Biochemist: An arginine sits beside a proline in a loop of our target, the FMN-binding negative transcriptional regulator from Sphingomonadaceae. What suits that site?

The target sequence is: MPKQFQETREDVLLRAIADIKLAALVVSNENIEAAHVPMVATQNANGDLVLQSHVARPNPIWRMAGEGCQALAIFQGPQAYIHPGWFPAKREHGKAVPTWNYIAVHVHGRLSSTDDPDWLRRHLDHLTEQNEVGRPAPWAVSDAPPSFIETLLGAIVGLELLPERIEGAWKMLQHHPDANRLGVIDGLSHSNSSQDRIVAEVMSGLERSRQR

The starting minibinder is: MDEFTRYAVRKIAERYGLTFEEQVEVYKEQASVIRELNRKHGRTPEQAEASVREMLTLFVTDPGFAN

Structural biologist: The structures are predictions, and every change in binding is computed from them rather than measured. Each candidate carries substitutions in the parent sequence, meaning the best binder so far.

Biochemist: What happens with leucine 37 to phenylalanine and leucine 58 to glutamate?

Structural biologist: The candidate ranks far lower. Binder Leu37 rests against target Pro117 and Glu150, while binder Leu58 grazes target Phe148 and Leu152. The candidate cannot be placed reliably, so contacts cannot explain the loss.

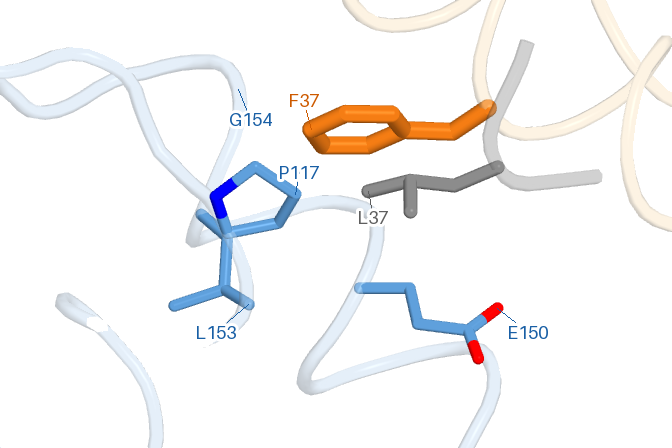
Leucine 37 to phenylalanine near target Pro117 and Glu150, with the old side chain gray, the new orange and target residues blue. Each close-up shows one of several predicted models, with close polar atoms joined by dashes; the text follows the consensus of the predictions, so the two can differ.

Biochemist: And leucine 58 to phenylalanine with phenylalanine 65 to leucine?

Structural biologist: Predicted binding is sharply reduced. The new ring meets target Phe148, which binder Glu54 stops touching. Binder Leu65 keeps target Leu152 but loses Ala155, so relocating the ring may cost more packing than it adds.

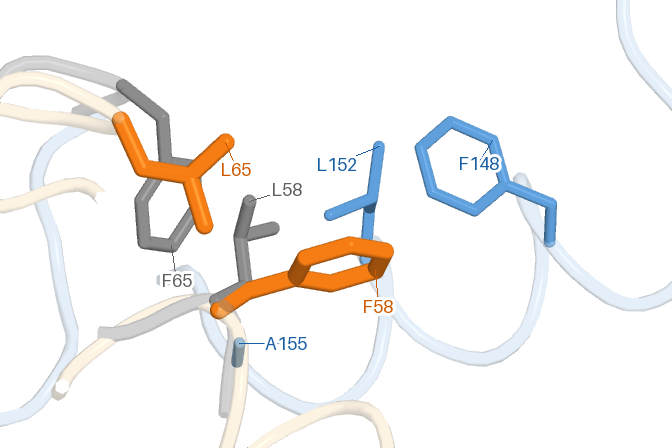
Leucine 58 to phenylalanine and phenylalanine 65 to leucine, near target Phe148, Leu152 and Ala155.

Biochemist: What about glutamate 29 to lysine and valine 33 to arginine?

Structural biologist: This ranks higher and becomes the parent sequence. Binder Val33 touches only target Gly154, whereas arginine hydrogen-bonds to the target backbone at Asp115, Leu153 and Gly154. That plausibly outweighs its closeness to positively charged target Arg57, and the loss of binder Glu29's salt bridges to target Arg57 and Arg63.

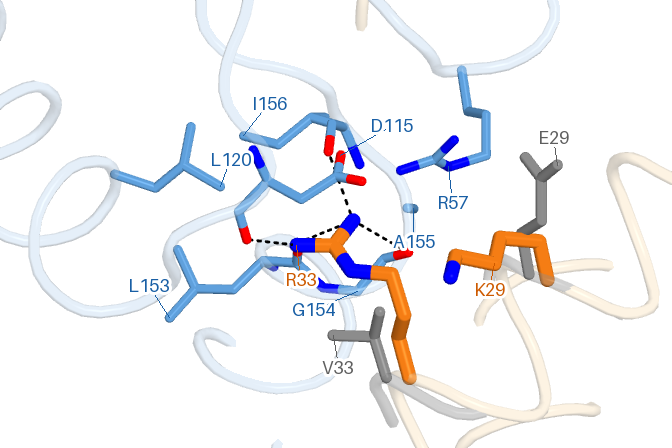
Valine 33 to arginine and glutamate 29 to lysine, near target Arg57, Asp115 and Leu153.

Biochemist: How do leucine 18 to glutamate and isoleucine 34 to leucine fare?

Structural biologist: They are computed to be strongly unfavorable. Position 18 trades target Pro58 for Pro60 and a salt bridge with Arg63. Binder Leu34 keeps target Thr151 but loses Gly154, and binder Gln30 loses its hydrogen bond to the backbone of target Ala155. The second helix may sit less snugly.

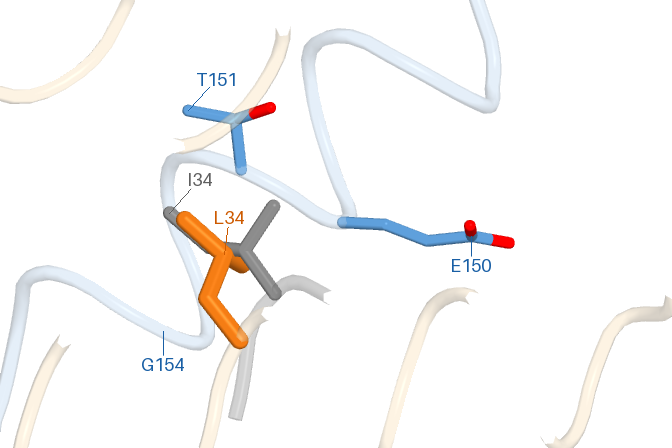
Isoleucine 34 to leucine, beside target Thr151 and Gly154.

Biochemist: Suppose we take lysine 29 to glutamate and asparagine 38 to histidine?

Structural biologist: The pair is predicted to boost binding, and both join Arg33 in the parent sequence. Binder Glu29 regains its salt bridges to target Arg57 and Arg63. Where asparagine has no steady partner, histidine touches target Ser147 and hydrogen-bonds to Thr151. Either substitution could supply the gain.

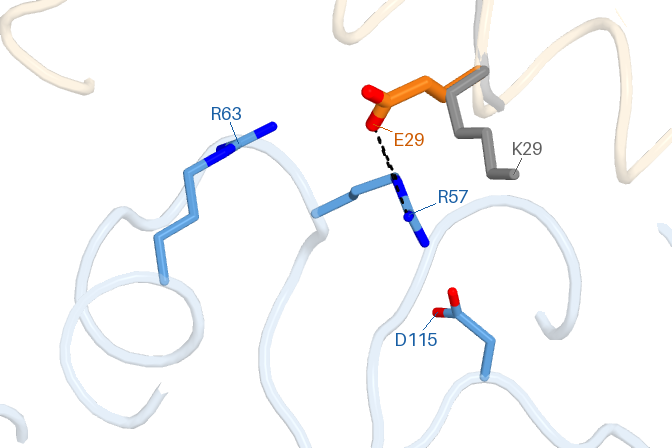
Lysine 29 to glutamate, beside target Arg57 and Arg63.

Biochemist: What of glutamate 54 to aspartate with phenylalanine 59 to leucine?

Structural biologist: That ranks much lower. Position 54 lets go of target Phe148, and leucine only brushes target Ala56, where the ring covers both Ala56 and Pro58. Both side chains seem too short, and binder His38 and Leu58 lose contacts too.

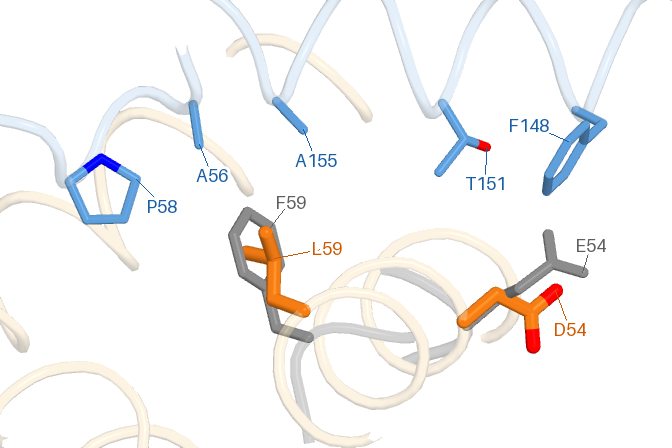
Phenylalanine 59 to leucine and glutamate 54 to aspartate, near target Ala56, Pro58 and Phe148.

Biochemist: And glutamine 30 to glutamate with isoleucine 34 to leucine?

Structural biologist: Predicted binding is greatly reduced, with no dependable model of the complex. Binder Gln30 probably donates its hydrogen bond to the backbone of target Ala155, which glutamate cannot do. Disturbing binder Ile34's fit against target Thr151 and Gly154 could also be responsible.

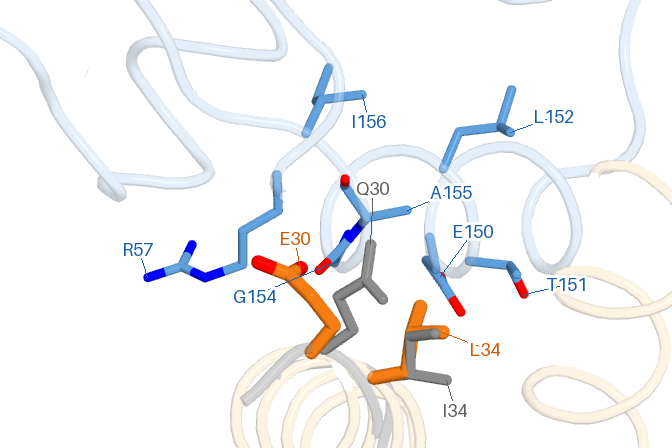
Glutamine 30 to glutamate and isoleucine 34 to leucine, overlaid on the parent's pose near target Thr151 and Ala155.

Biochemist: What about tyrosine 16 to histidine, leucine 37 to isoleucine and arginine 43 to leucine?

Structural biologist: Together they are computed to be highly unfavorable. Binder His16 adds target Pro60, but binder Ile37 loses target Pro117. Position 43 gives up target Ser147 and its salt bridge with Glu150, a plausible cost, though this candidate does not isolate it.

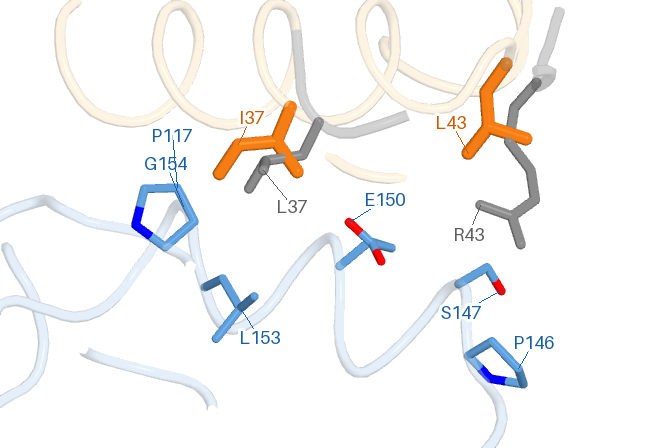
Leucine 37 to isoleucine and arginine 43 to leucine, near target Pro117, Ser147 and Glu150.

Biochemist: How about leucine 58 to isoleucine, phenylalanine 59 to methionine and alanine 66 to glutamate?

Structural biologist: They are predicted to diminish binding substantially. Binder Ile58 still meets target Phe148, and binder Met59 retains target Pro58, but positions 59 and 66 both leave target Ala56. Uncovering that small nonpolar residue may be the problem.

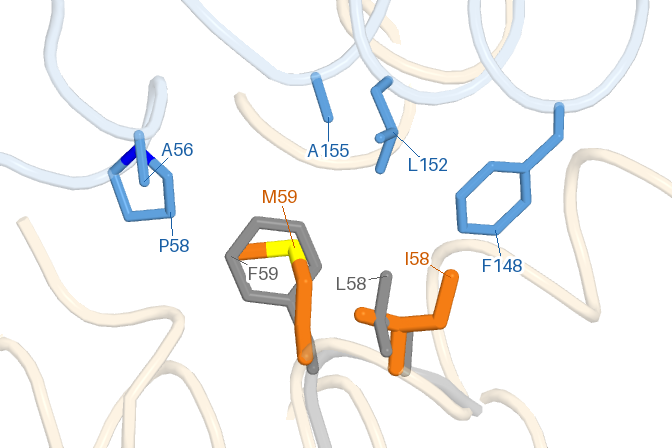
Phenylalanine 59 to methionine and leucine 58 to isoleucine, near target Ala56, Pro58 and Phe148.

Biochemist: What comes of valine 26 to tryptophan and glutamine 30 to valine?

Structural biologist: The candidate ranks far lower. Both positions keep their packing partners, but valine's side chain cannot hydrogen-bond to target Ala155. Binder Arg33 also loses its bond to target Leu153, perhaps because the bulky tryptophan shifts the helix.

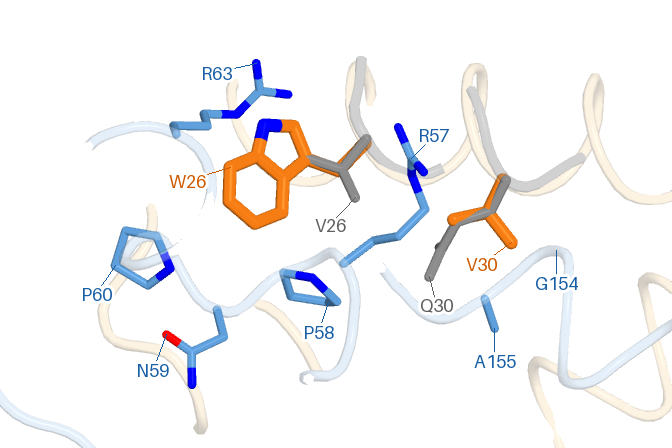
Glutamine 30 to valine and valine 26 to tryptophan, near target Arg57, Pro58 and Ala155.

Biochemist: And phenylalanine 59 to leucine with alanine 66 to phenylalanine?

Structural biologist: Predicted binding is reduced. Binder Phe66 reaches beyond target Ala56 to Leu152, Ala155 and Ile156, yet binder Leu59 again loses target Pro58. The added contacts apparently do not make up for the original ring.

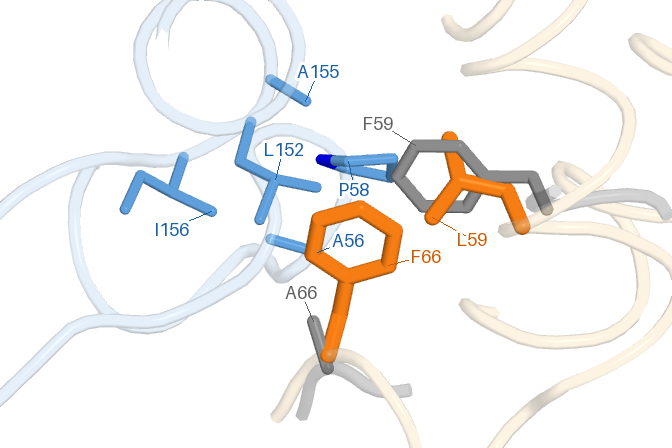
Alanine 66 to phenylalanine and phenylalanine 59 to leucine, near target Ala56, Pro58 and Leu152.

Biochemist: What follows from arginine 33 to isoleucine, histidine 38 to asparagine and methionine 55 to leucine?

Structural biologist: This ranks lower. Binder Ile33 touches target Gly154 without arginine's bonds to the backbone, and binder Asn38 loses target Ser147 and Thr151. Binder Leu55 sits more firmly on target Ala155, seemingly too little to replace those polar contacts.

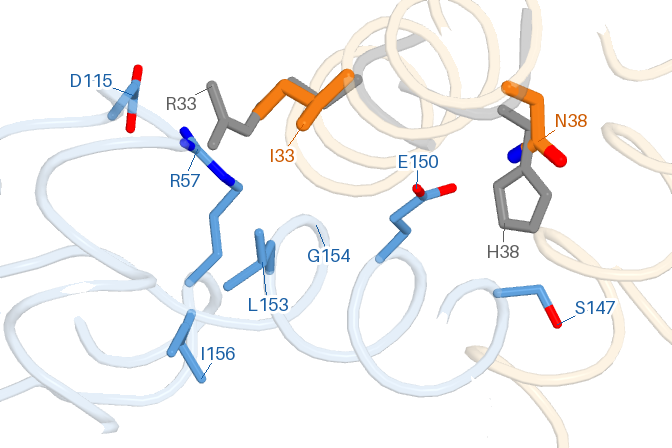
Arginine 33 to isoleucine and histidine 38 to asparagine, near target Asp115, Ser147 and Gly154.

Biochemist: And glutamine 23 to valine with glutamate 29 to tyrosine?

Structural biologist: That is computed to be very unfavorable. Position 23 no longer reaches target Pro58. Tyrosine hydrogen-bonds to target Asp115 but forfeits the salt bridges to Arg57 and Arg63. The earlier lysine candidate ranks higher than its own parent without those bridges, so their loss may be only part of the reason.

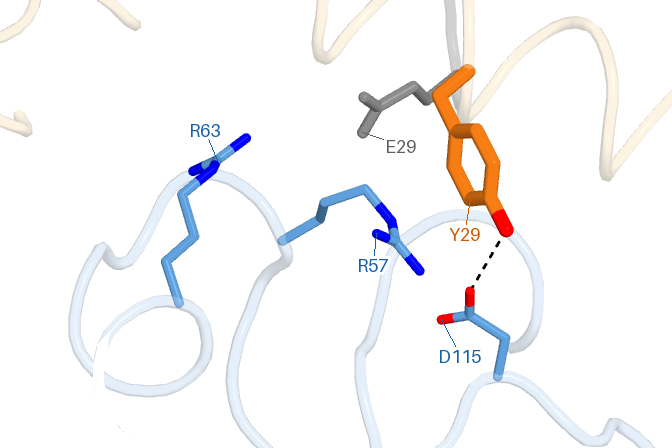
Glutamate 29 to tyrosine, among target Arg57, Arg63 and Asp115.

Biochemist: What do valine 26 to isoleucine and serine 51 to asparagine do?

Structural biologist: They are predicted to diminish binding. Position 26 still lies against target Arg57 and Pro58, and position 51 still hydrogen-bonds to target Thr151. The contacts leave this result unexplained.

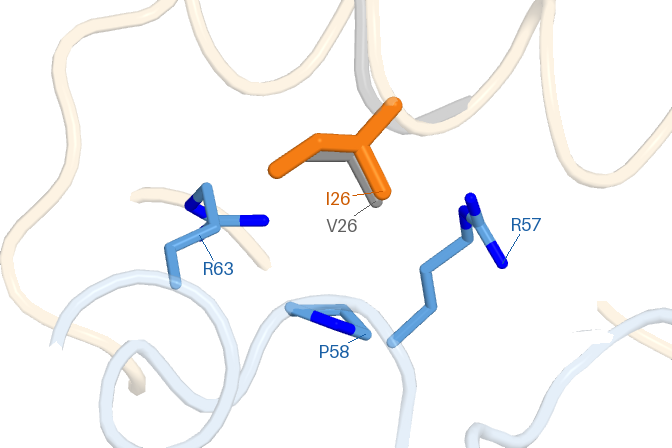
Valine 26 to isoleucine, beside target Arg57 and Pro58.

Biochemist: What about leucine 18 to glycine, valine 26 to threonine and histidine 41 to serine?

Structural biologist: Predicted binding is improved, and all three enter the parent sequence. Threonine keeps valine's shape and packing while adding a hydrogen bond to target Arg63. Binder Ser41 preserves the hydrogen bond to target Glu150. Position 18 releases target Pro58, whose backbone now bonds to binder Gln23. The new bonds may explain the gain, but no single substitution can be credited.

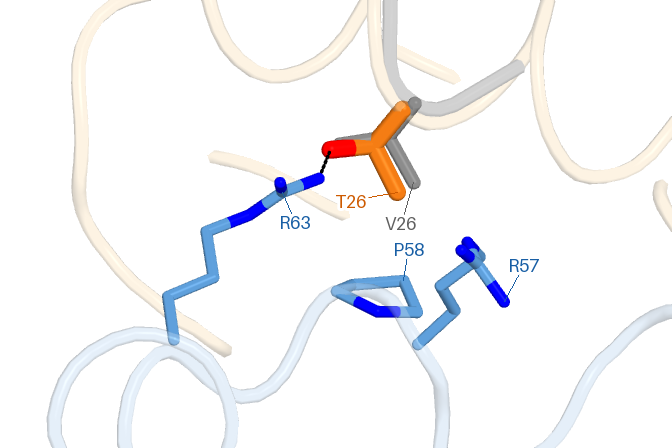
Valine 26 to threonine, beside target Arg57, Pro58 and Arg63.

Biochemist: And histidine 38 to asparagine, leucine 58 to proline and phenylalanine 65 to tyrosine?

Structural biologist: The candidate ranks much lower. Binder His38 now lies against target Ser147 and Glu150, whereas asparagine only skims the latter. Positions 58 and 65 lose target Phe148 and Leu152, respectively. Proline probably distorts the third helix, which would explain why binder Phe59 also disengages.

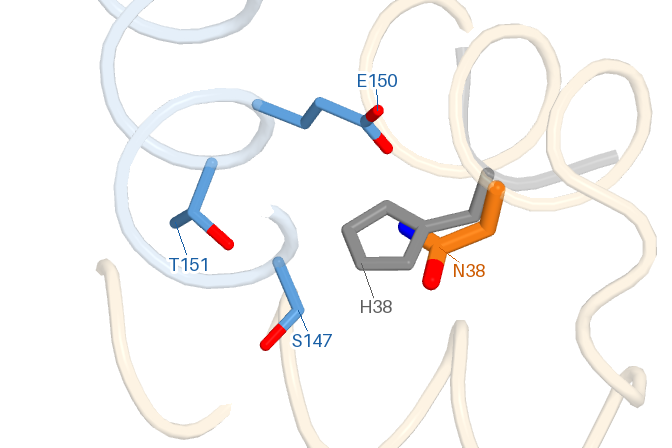
Histidine 38 to asparagine, near target Ser147, Glu150 and Thr151.

Biochemist: Which design ranks highest overall?

Structural biologist: The one carrying Gly18, Thr26, Arg33, His38 and Ser41, with the original Glu29 restored. It ranks far higher than the starting binder, and its interface is predicted with confidence.

Its sequence is: MDEFTRYAVRKIAERYGGTFEEQVETYKEQASRIRELHRKSGRTPEQAEASVREMLTLFVTDPGFAN

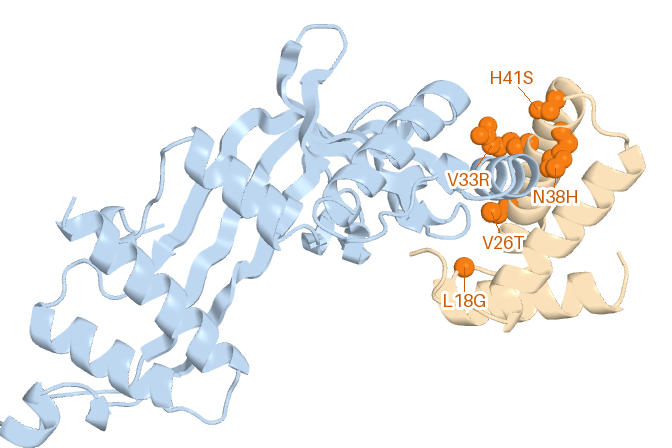
The final complex, with the target pale blue, the binder pale orange and side chains that differ from the start as orange spheres.

Biochemist: So what does this target want from a binder?

Structural biologist: The predictions favor a second helix with well-placed polar groups. Binder Thr26 and Glu29 offer a hydroxyl and a negative charge to the target's Arg57 and Arg63 patch, while binder Gln30 and Arg33 reach the target backbone at Ala155, Asp115 and Leu153. Farther along, binder His38, Ser41 and the positively charged loop residue Arg43 gather around target Glu150.

They also favor keeping the nonpolar fit: binder Ile34 against target Thr151 and Gly154, binder Leu37 against target Pro117, and binder Leu58 and Phe65 against target Phe148 and Leu152. The aromatic ring of binder Phe59 spans target Ala56 and Pro58, which neither leucine nor methionine manages.

Candidates tend to rank lower when they remove hydrogen bonds to the target backbone, enlarge position 26, or put glutamate or proline at nonpolar contacts. Since the substitutions come in groups, each of these preferences remains an inference.